# Fitting a minibinder to the pocket of FKBP1A

The surface we are looking at belongs to the prolyl isomerase FKBP1A. It is a pocket lined with aromatic and aliphatic side chains and surrounded by loops and charged residues. A helical minibinder of 65 residues was modelled across it.

Target sequence: MGVQVETISPGDGRTFPKRGQTCVVHYTGMLEDGKKFDSSRDRNKPFKFTLGKQEVIRGWEEGVAQMSVGQRAKLIISSDYAYGATGHPGIIPPHATLVFDVELLKLE

Starting binder: GEEEEIEEALRRFRRMSRREKEEIAADIITDLLKHAEPIEEMSPEELRIYRTSLAILQEYRREQQ

Structure prediction before any mutation:
């Protein structure tokens, strides 16, 4: 259950992130009702994280690992794989299912 | 105390330029939304940073409404 990956646009189908690689992405994060809470696209600045370092929520660790370079996908992430019962007050409600539109731009 | 530290941080934030506020808020939301360390696993220092960051971000989002 945790994370469901729905392809919006395919990637190269060959180049997948490995532990220790830096993923460079654009994302838009939304609540289940579609309300946006954050977007790297609005800032015109790609977001970077290193896979396997627990720098991101579990839904991203598992979801982005399934994406190939160039792929754009919707990640539907249960609260257990995101911010759980706590959320982030005023930003992410408790027990929120999150939807991320993620594009894997490149690996570094 | 912690409440005075948060209020001081908010006063500094309110005096920042629009560009500075955007940059700080972007850094904070990136850090806050990267991973879900349970509050009960945070050190006292991590909790202070978290609460201050959350207060700043809430203030910024309130300004955007």
């Amino acid at each position: 259950m945790g994370v469901q990956v729905e392809t919006i646009s395919p990637g190269d189908g060959r180049t997948f992130p490995k532990r220790g690689q830096t993923c460079v992405v654009h994302y838009t994060g939304m609540l289940e009702d579609g309300k946006k809470f954050d977007s790297s696209r609005d800032r015109n600045k790609p977001f970077k994280f290193t896979l396997g370092k627990q720098e991101v929520i579990r839904g991203w660790e598992e979801g982005v690992a399934q994406m190939s370079v160039g792929q754009r996908a919707k990640l539907i992430i249960s609260s257990d794989y995101a911010y759980g019962a706590t959320g982030h007050p005023g930003i992410i409600p408790p027990h929120a299912t999150l939807v991320f539109d993620v594009e894997l731009l490149k690996l570094e | 105390g912690e409440e005075e530290e948060i209020e001081e941080a908010l006063r500094r934030f309110r005096r920042m330029s629009r560009r500075e506020k955007e940059e700080i808020a972007a850094d904070i939301i990136t850090d806050l939304l990267k991973h879900a360390e349970p509050i009960e696993e945070m050190s006292p220092e991590e909790l202070r940073i978290y609460r201050t960051s959350l207060a700043i971000l809430q203030e910024y989002r309130r300004e955007q409404q």

Every structure here was computed, and every effect reflects a model's assessment of the interface rather than a measurement. Each mutant was built on the best design so far. Substitutions were always in the binder, and their contact partners were always in the target.

## 1. Positions 22 and 29

We began with Glu22 to Leu and Ile29 to Leu. Glu22 had no lasting partner, while Ile29 rested on target Asp38. Predicted affinity decreased. No reliable pose emerged to show why, and the starting design stayed.

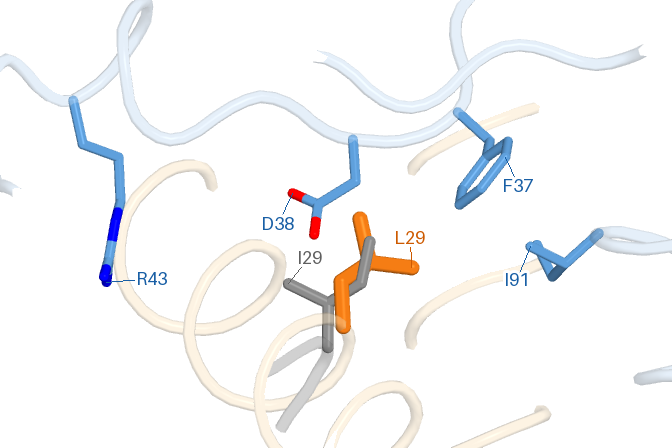
Ile29 to Leu, with the old side chain gray, the new one orange, and target residues, including Phe37 and Asp38, blue. Each close-up shows one of several predicted models, with close polar atoms joined by dashes; the text goes by what most predictions agree on, which may be fewer bonds.

## 2. Positions 50 and 61

Next came Tyr50 to Phe and Arg61 to Ala. The tyrosine had hydrogen-bonded to target His88, and the arginine to the backbone of Phe37. The pair was predicted to diminish binding, and the binder's placement became uncertain. Neither replacement could make those bonds, which may explain the loss.

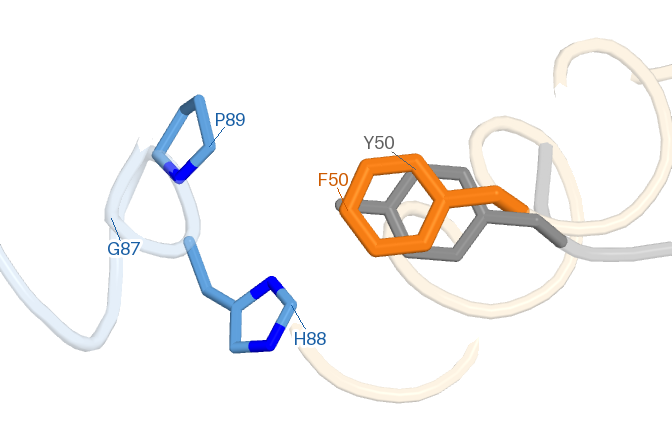
Tyr50 to Phe beside target His88 and Pro89.

## 3. Positions 34 and 54

Lys34 to Leu and Leu54 to Tyr changed residues lying against target Phe47 and Pro89, respectively. This mutant was expected to reduce affinity. Without a trustworthy pose, the cause remained open.

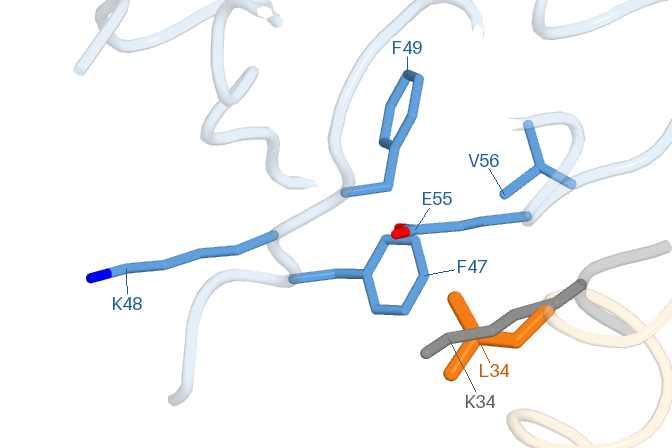
Lys34 to Leu near target Phe47 and Glu55.

## 4. Positions 32 and 33

Leu32 to Phe came with Leu33 to Lys. Leu32 had leaned on target His88, while Leu33 only grazed Asp38, Ile57 and Tyr83. Predicted affinity decreased, and no clear pose formed. A charge at the mouth of a hydrophobic pocket may have been costly.

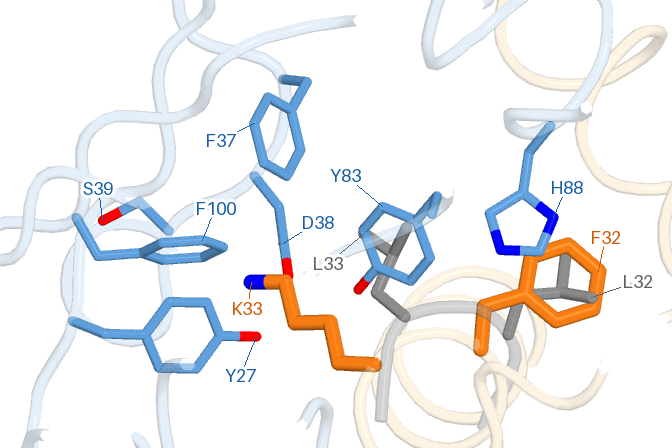
Leu33 to Lys and Leu32 to Phe, overlaid on the earlier pose, near target Asp38, Tyr83 and His88.

## 5. Positions 26, 29 and 30

The starting design then received Ala26 to Gly, Ile29 to Leu and Thr30 to Glu. The old residues had touched target Arg43, Asp38 and Phe47, in that order. Predicted affinity increased, making this the best design so far.

Glu30 kept the Phe47 contact and formed a salt bridge with target Arg43, which Gly26 now hardly reached. Leu29 stayed on Asp38. Binder Leu33 and Ala36 settled against target Ile57, with Leu33 adding a hydrogen bond between the backbones. The charge pair plausibly helped seat the helix, although no substitution was tested alone.

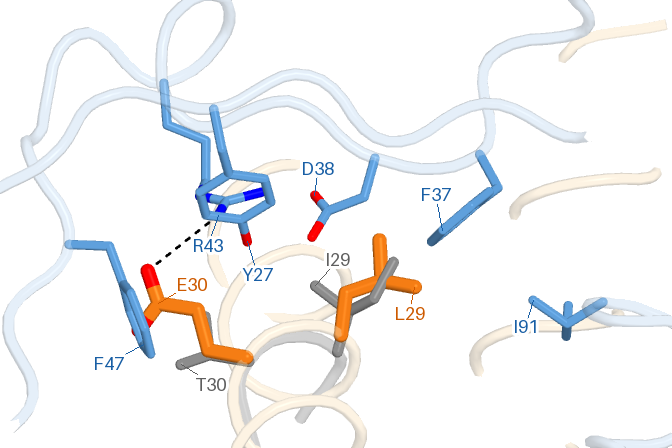
Thr30 to Glu and Ile29 to Leu with target Asp38, Arg43 and Phe47.

## 6. Positions 29, 54 and 57

This mutant combined Leu29 to Phe, Leu54 to Met and Leu57 to Phe. Leu29 had contacted target Asp38, and the other two the loop from His88 to Ile91. The set was predicted to diminish binding.

Phe29 reached target Tyr27, Phe37 and Phe100, and both Met54 and Phe57 met Ile91. Binder Arg61, however, lost its hold on Phe37 and Ile91. The extra bulk may have displaced a useful neighbour.

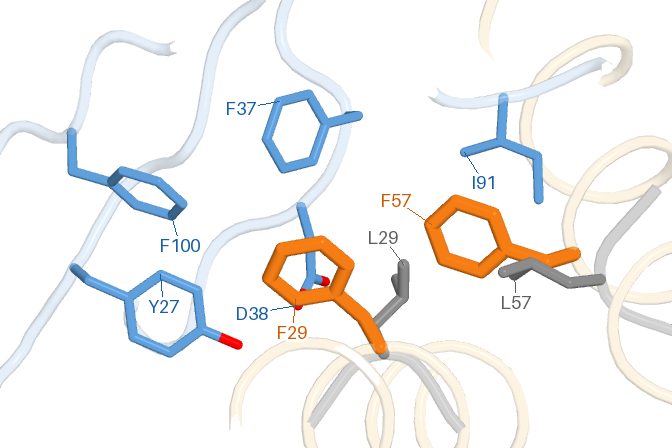
Leu29 to Phe and Leu57 to Phe among target Tyr27, Phe37 and Ile91.

## 7. Positions 58 and 61

Gln58 to Glu and Arg61 to Gln replaced side chains hydrogen-bonded to the target backbone at Pro89 and Phe37, respectively. Predicted affinity decreased. Both new residues merely brushed the surface, and binder Leu33 lost its bond to target Ile57, suggesting a looser fit overall.

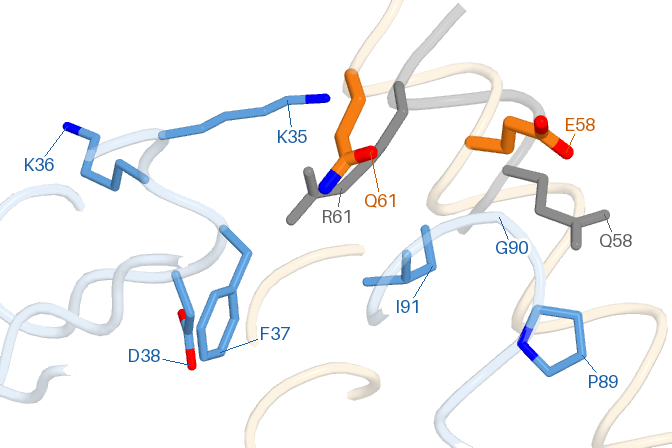
Arg61 to Gln and Gln58 to Glu near target Phe37, Pro89 and Ile91.

## 8. Positions 22, 29 and 33

Here we had Glu22 to Gln, Leu29 to Asn and Leu33 to Ala. Glu22 was unengaged, Leu29 lay on target Asp38, and Leu33 by now sat among Tyr27, Phe47, Ile57 and Trp60. Predicted affinity decreased sharply, leaving no dependable pose. Alanine probably left the pocket underfilled, though the other substitutions could have contributed.

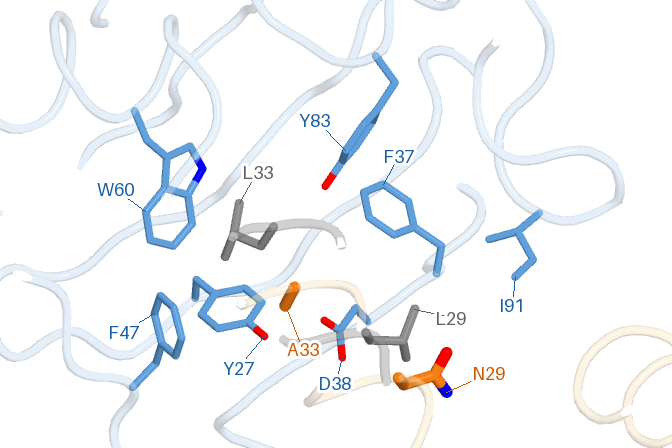
Leu33 to Ala and Leu29 to Asn with target Tyr27, Asp38 and Trp60.

## 9. Positions 29, 33 and 50

Leu29 to Ala, Leu33 to Ser and Tyr50 to Gln altered the residues facing target Asp38, the pocket and His88. Together they were expected to reduce affinity greatly. The binder could not be placed reliably, perhaps because so much nonpolar surface vanished at once.

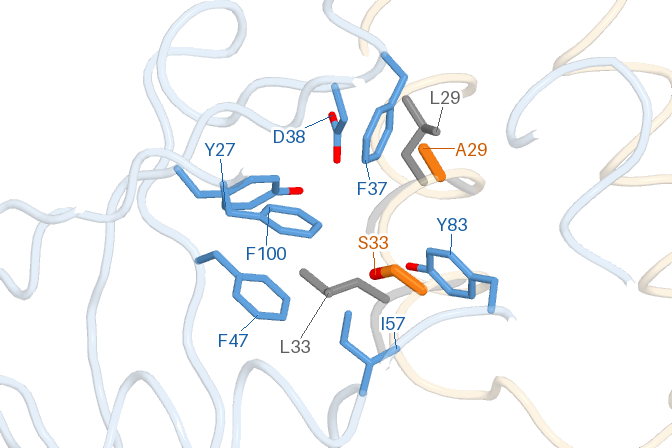
Leu33 to Ser and Leu29 to Ala, overlaid on the earlier pose, near target Asp38, Phe47 and Ile57.

## 10. Positions 33, 58 and 61

Aromatic rings arrived with Leu33 to Trp, Gln58 to Tyr and Arg61 to Phe. Leu33 had occupied the pocket, while the others bonded to the target backbone. This was predicted to diminish binding severely. No convincing pose remained, so crowding by tryptophan was only one possible cause.

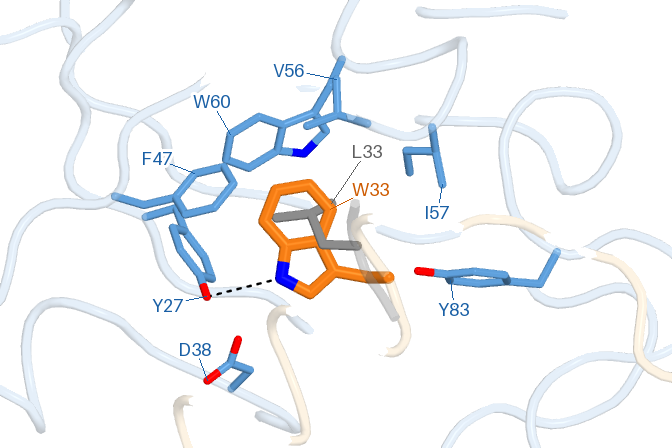
Leu33 to Trp among target Tyr27, Phe47 and Trp60.

## 11. Positions 22, 23 and 34

Glu22 to Leu returned, now with Glu23 to Asp and Lys34 to Arg. Of the old residues, only Lys34 had a regular partner, target Phe47. The combination was expected to enhance affinity, and all three were carried forward.

Arg34 stayed on Phe47 while adding a salt bridge to target Glu55 and a hydrogen bond to the Lys48 backbone. Leu22 met target Asp42 and Arg43, and Asp23 remained free. Arginine's broad charged tip can serve several partners at once, which likely helped, as Leu22 may have.

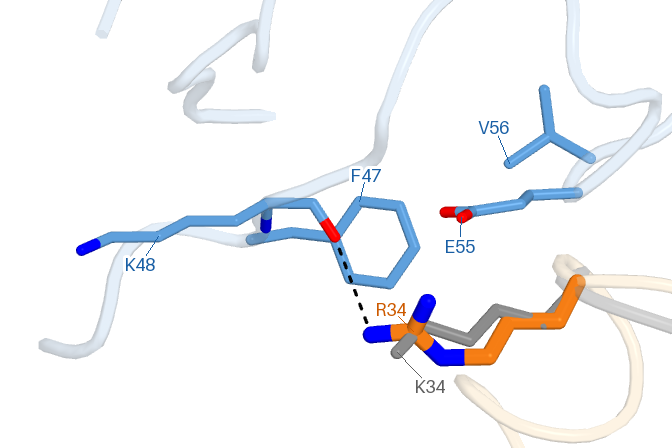
Lys34 to Arg beside target Phe47, Lys48 and Glu55.

## 12. Positions 30 and 32

Glu30 to Trp was paired with Leu32 to Thr. Glu30 had engaged target Arg43 and Phe47, while Leu32 covered His88 and bonded through its backbone to Tyr83. Predicted affinity decreased steeply, and the pose was unresolved. Giving up the salt bridge and shortening the leucine were both plausible causes.

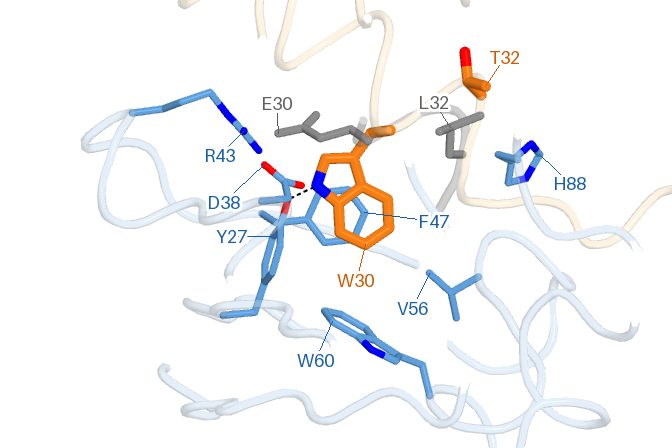
Glu30 to Trp and Leu32 to Thr with target Arg43, Phe47 and His88.

## 13. Positions 34 and 57

Then came Arg34 to Glu and Leu57 to Tyr. Arg34 had paired with target Glu55, and Leu57 had touched Ile91. A large decrease in predicted affinity followed.

Glu34 retained only the Phe47 contact and probably repelled target Glu55. Tyr57 stayed on Ile91, but binder Leu54, Gln58 and Arg61 each lost a contact along that loop, so either substitution could have mattered.

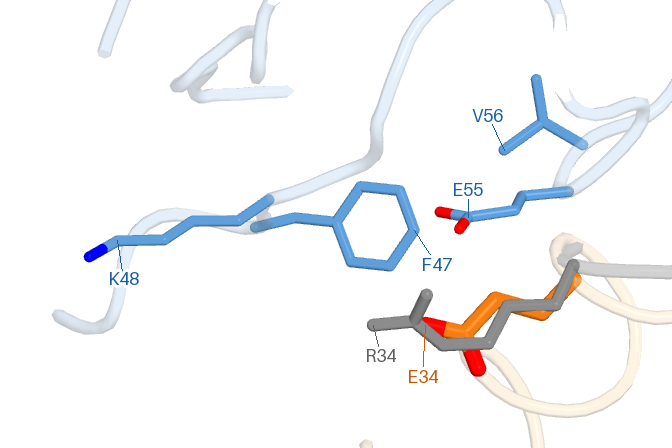
Arg34 to Glu near target Phe47 and Glu55.

## 14. Positions 35 and 61

His35 to Gln accompanied Arg61 to Leu. Binder His35 had skimmed target Glu55, and Arg61 now lay on Ile91, near target Lys35. The pair was predicted to boost binding and joined the best design so far.

Leu61 nestled against target Phe37 and Ile91, while Gln35 made only glancing contacts. Arg61 had already lost its backbone hydrogen bond in mutant 11, so leucine may have relieved repulsion from the lysine at little cost.

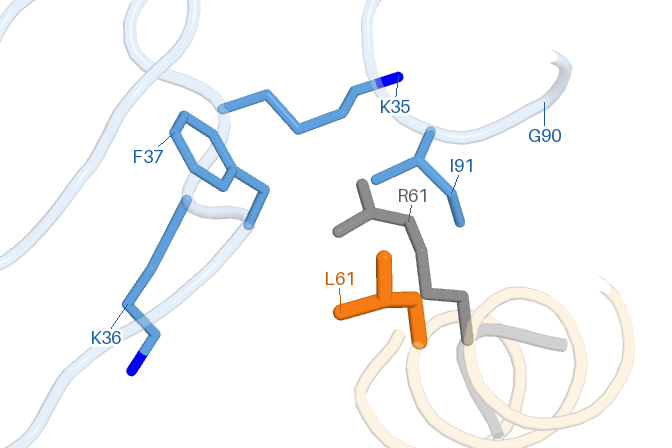
Arg61 to Leu beside target Lys35, Phe37 and Ile91.

## 15. Positions 26, 33 and 57

This mutant carried Gly26 to Ser, Leu33 to Phe and Leu57 to Lys. Gly26 had scarcely met target Arg43, Leu33 filled the pocket, and Leu57 rested on Ile91. It was expected to reduce affinity substantially.

Ser26 touched Arg43 and Lys57 remained on Ile91, but Phe33 contacted only Phe47 and Val56, without leucine's backbone hydrogen bonds. The ring apparently fitted the pocket poorly, and a charge beside Ile91 may have added to the cost.

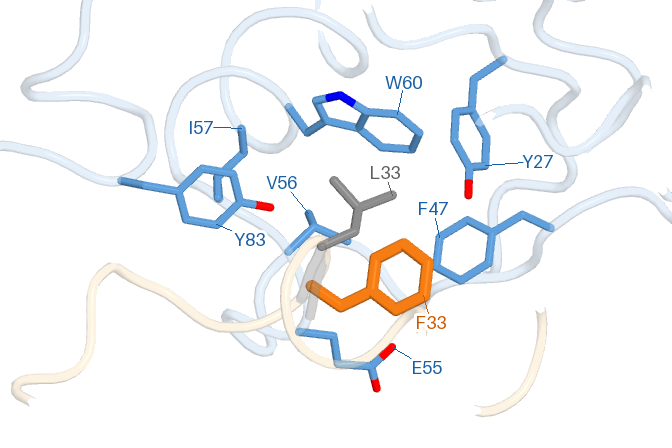
Leu33 to Phe among target Phe47, Val56 and Trp60.

## 16. Positions 13 and 58

Phe13 to Tyr and Gln58 to Arg involved one residue outside the interface and another lying on target Gly90 and Ile91. Predicted affinity increased, and both were kept. Arg58 preserved that packing and hydrogen-bonded to the backbone of target Pro89. Tyr13 found no partner, making arginine's longer reach the likelier, though unproven, explanation.

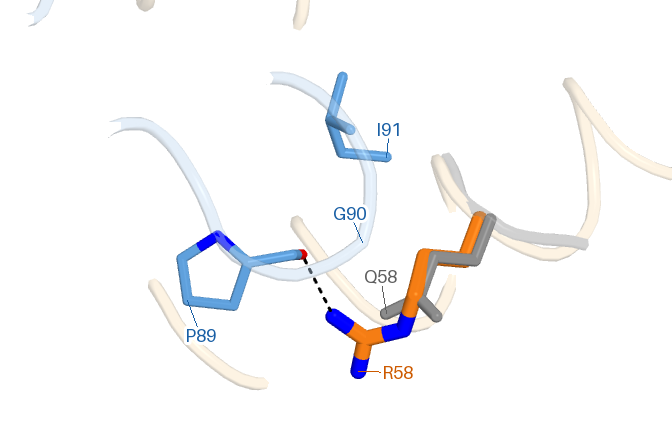
Gln58 to Arg alongside target Pro89, Gly90 and Ile91.

## 17. Positions 18, 27 and 45

Arg18 to Pro, Asp27 to Glu and Glu45 to Ala all changed residues with no persistent target contact. Predicted affinity decreased markedly. The replacements had no partners either, so contacts did not explain the result. Proline might have disturbed the binder's second helix.

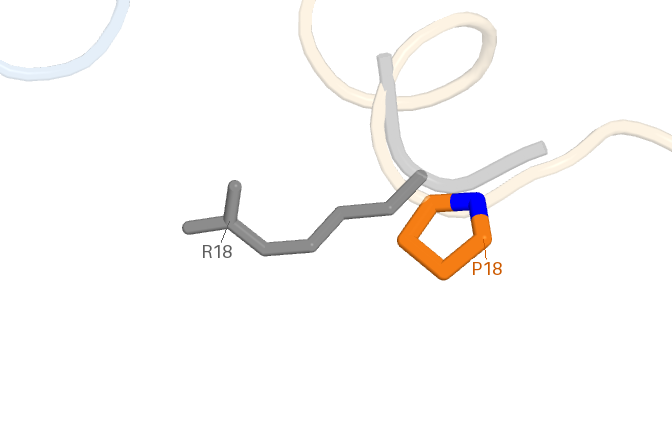
Arg18 to Pro, with no target residue close enough to draw.

## 18. Positions 8, 29 and 58

Next were Glu8 to Arg, Leu29 to Asn and Arg58 to Ala. Glu8 was unengaged, Leu29 touched target Phe37 and Asp38, and Arg58 held Pro89 through Ile91. Predicted affinity was essentially unchanged, and the mutant was not adopted.

Arg8 stayed free and Ala58 hardly reached the loop, but Asn29 hydrogen-bonded to target Asp38 and the Phe37 backbone. Gains and losses may have cancelled.

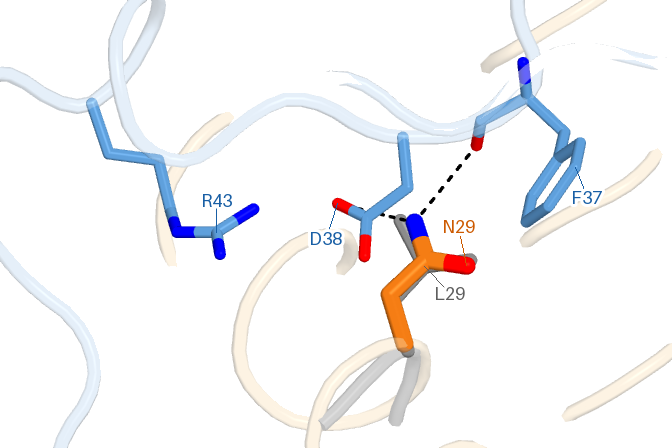
Leu29 to Asn beside target Phe37 and Asp38.

## 19. Positions 9, 30 and 34

Ala9 to Val came with Glu30 to Thr and Arg34 to Phe. Ala9 had no partner, while the others formed salt bridges with target Arg43 and Glu55. The mutant was predicted to diminish binding strongly.

Val9 remained out of contact, Thr30 touched Phe47, and Phe34 spread over Phe47, Phe49, Glu55 and Val56. That broader packing seemingly could not replace the lost charge pairs.

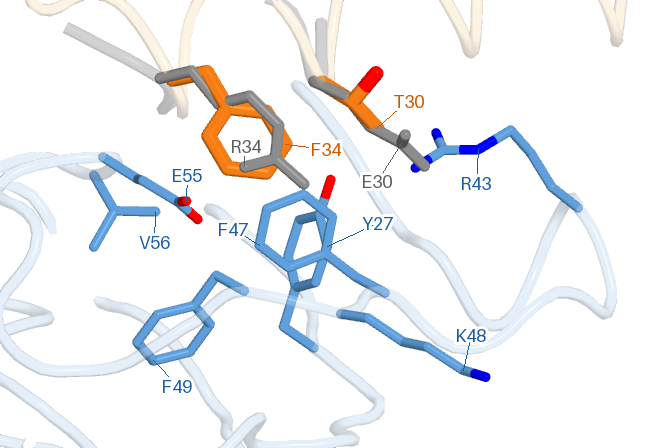
Arg34 to Phe and Glu30 to Thr with target Arg43, Phe47 and Glu55.

## What FKBP1A wants from a binder

Mutant 16 was the overall best, with predicted affinity far above the start. It carried Phe13 to Tyr, Glu22 to Leu, Glu23 to Asp, Ala26 to Gly, Ile29 to Leu, Thr30 to Glu, Lys34 to Arg, His35 to Gln, Gln58 to Arg and Arg61 to Leu.

Final binder: GEEEEIEEALRRYRRMSRREKLDIAGDILEDLLRQAEPIEEMSPEELRIYRTSLAILREYLREQQ

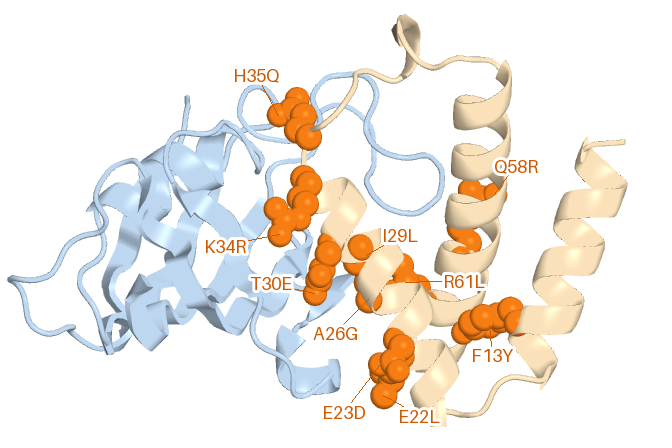
The final complex, with the target pale blue, the binder pale orange, and side chains that differ from the start as orange spheres.

The predictions favored leucine at binder position 33, filling the aromatic pocket while its backbone bonded to target Ile57 and Tyr83. At the rim they favored complementary charges, with binder Glu30 facing target Arg43 and binder Arg34 facing target Glu55. The target loop from His88 to Ile91 suited leucines at 32, 54, 57 and 61, together with hydrogen bonds from Tyr50 and Arg58. Position 29 appeared to accept either leucine or asparagine.

Because substitutions came in groups, these assignments remained inferences. The predictions generally disfavored small, charged or aromatic residues at 33, loss of the rim salt bridges, and added bulk at 54 and 57, even when a mutant made new contacts in return.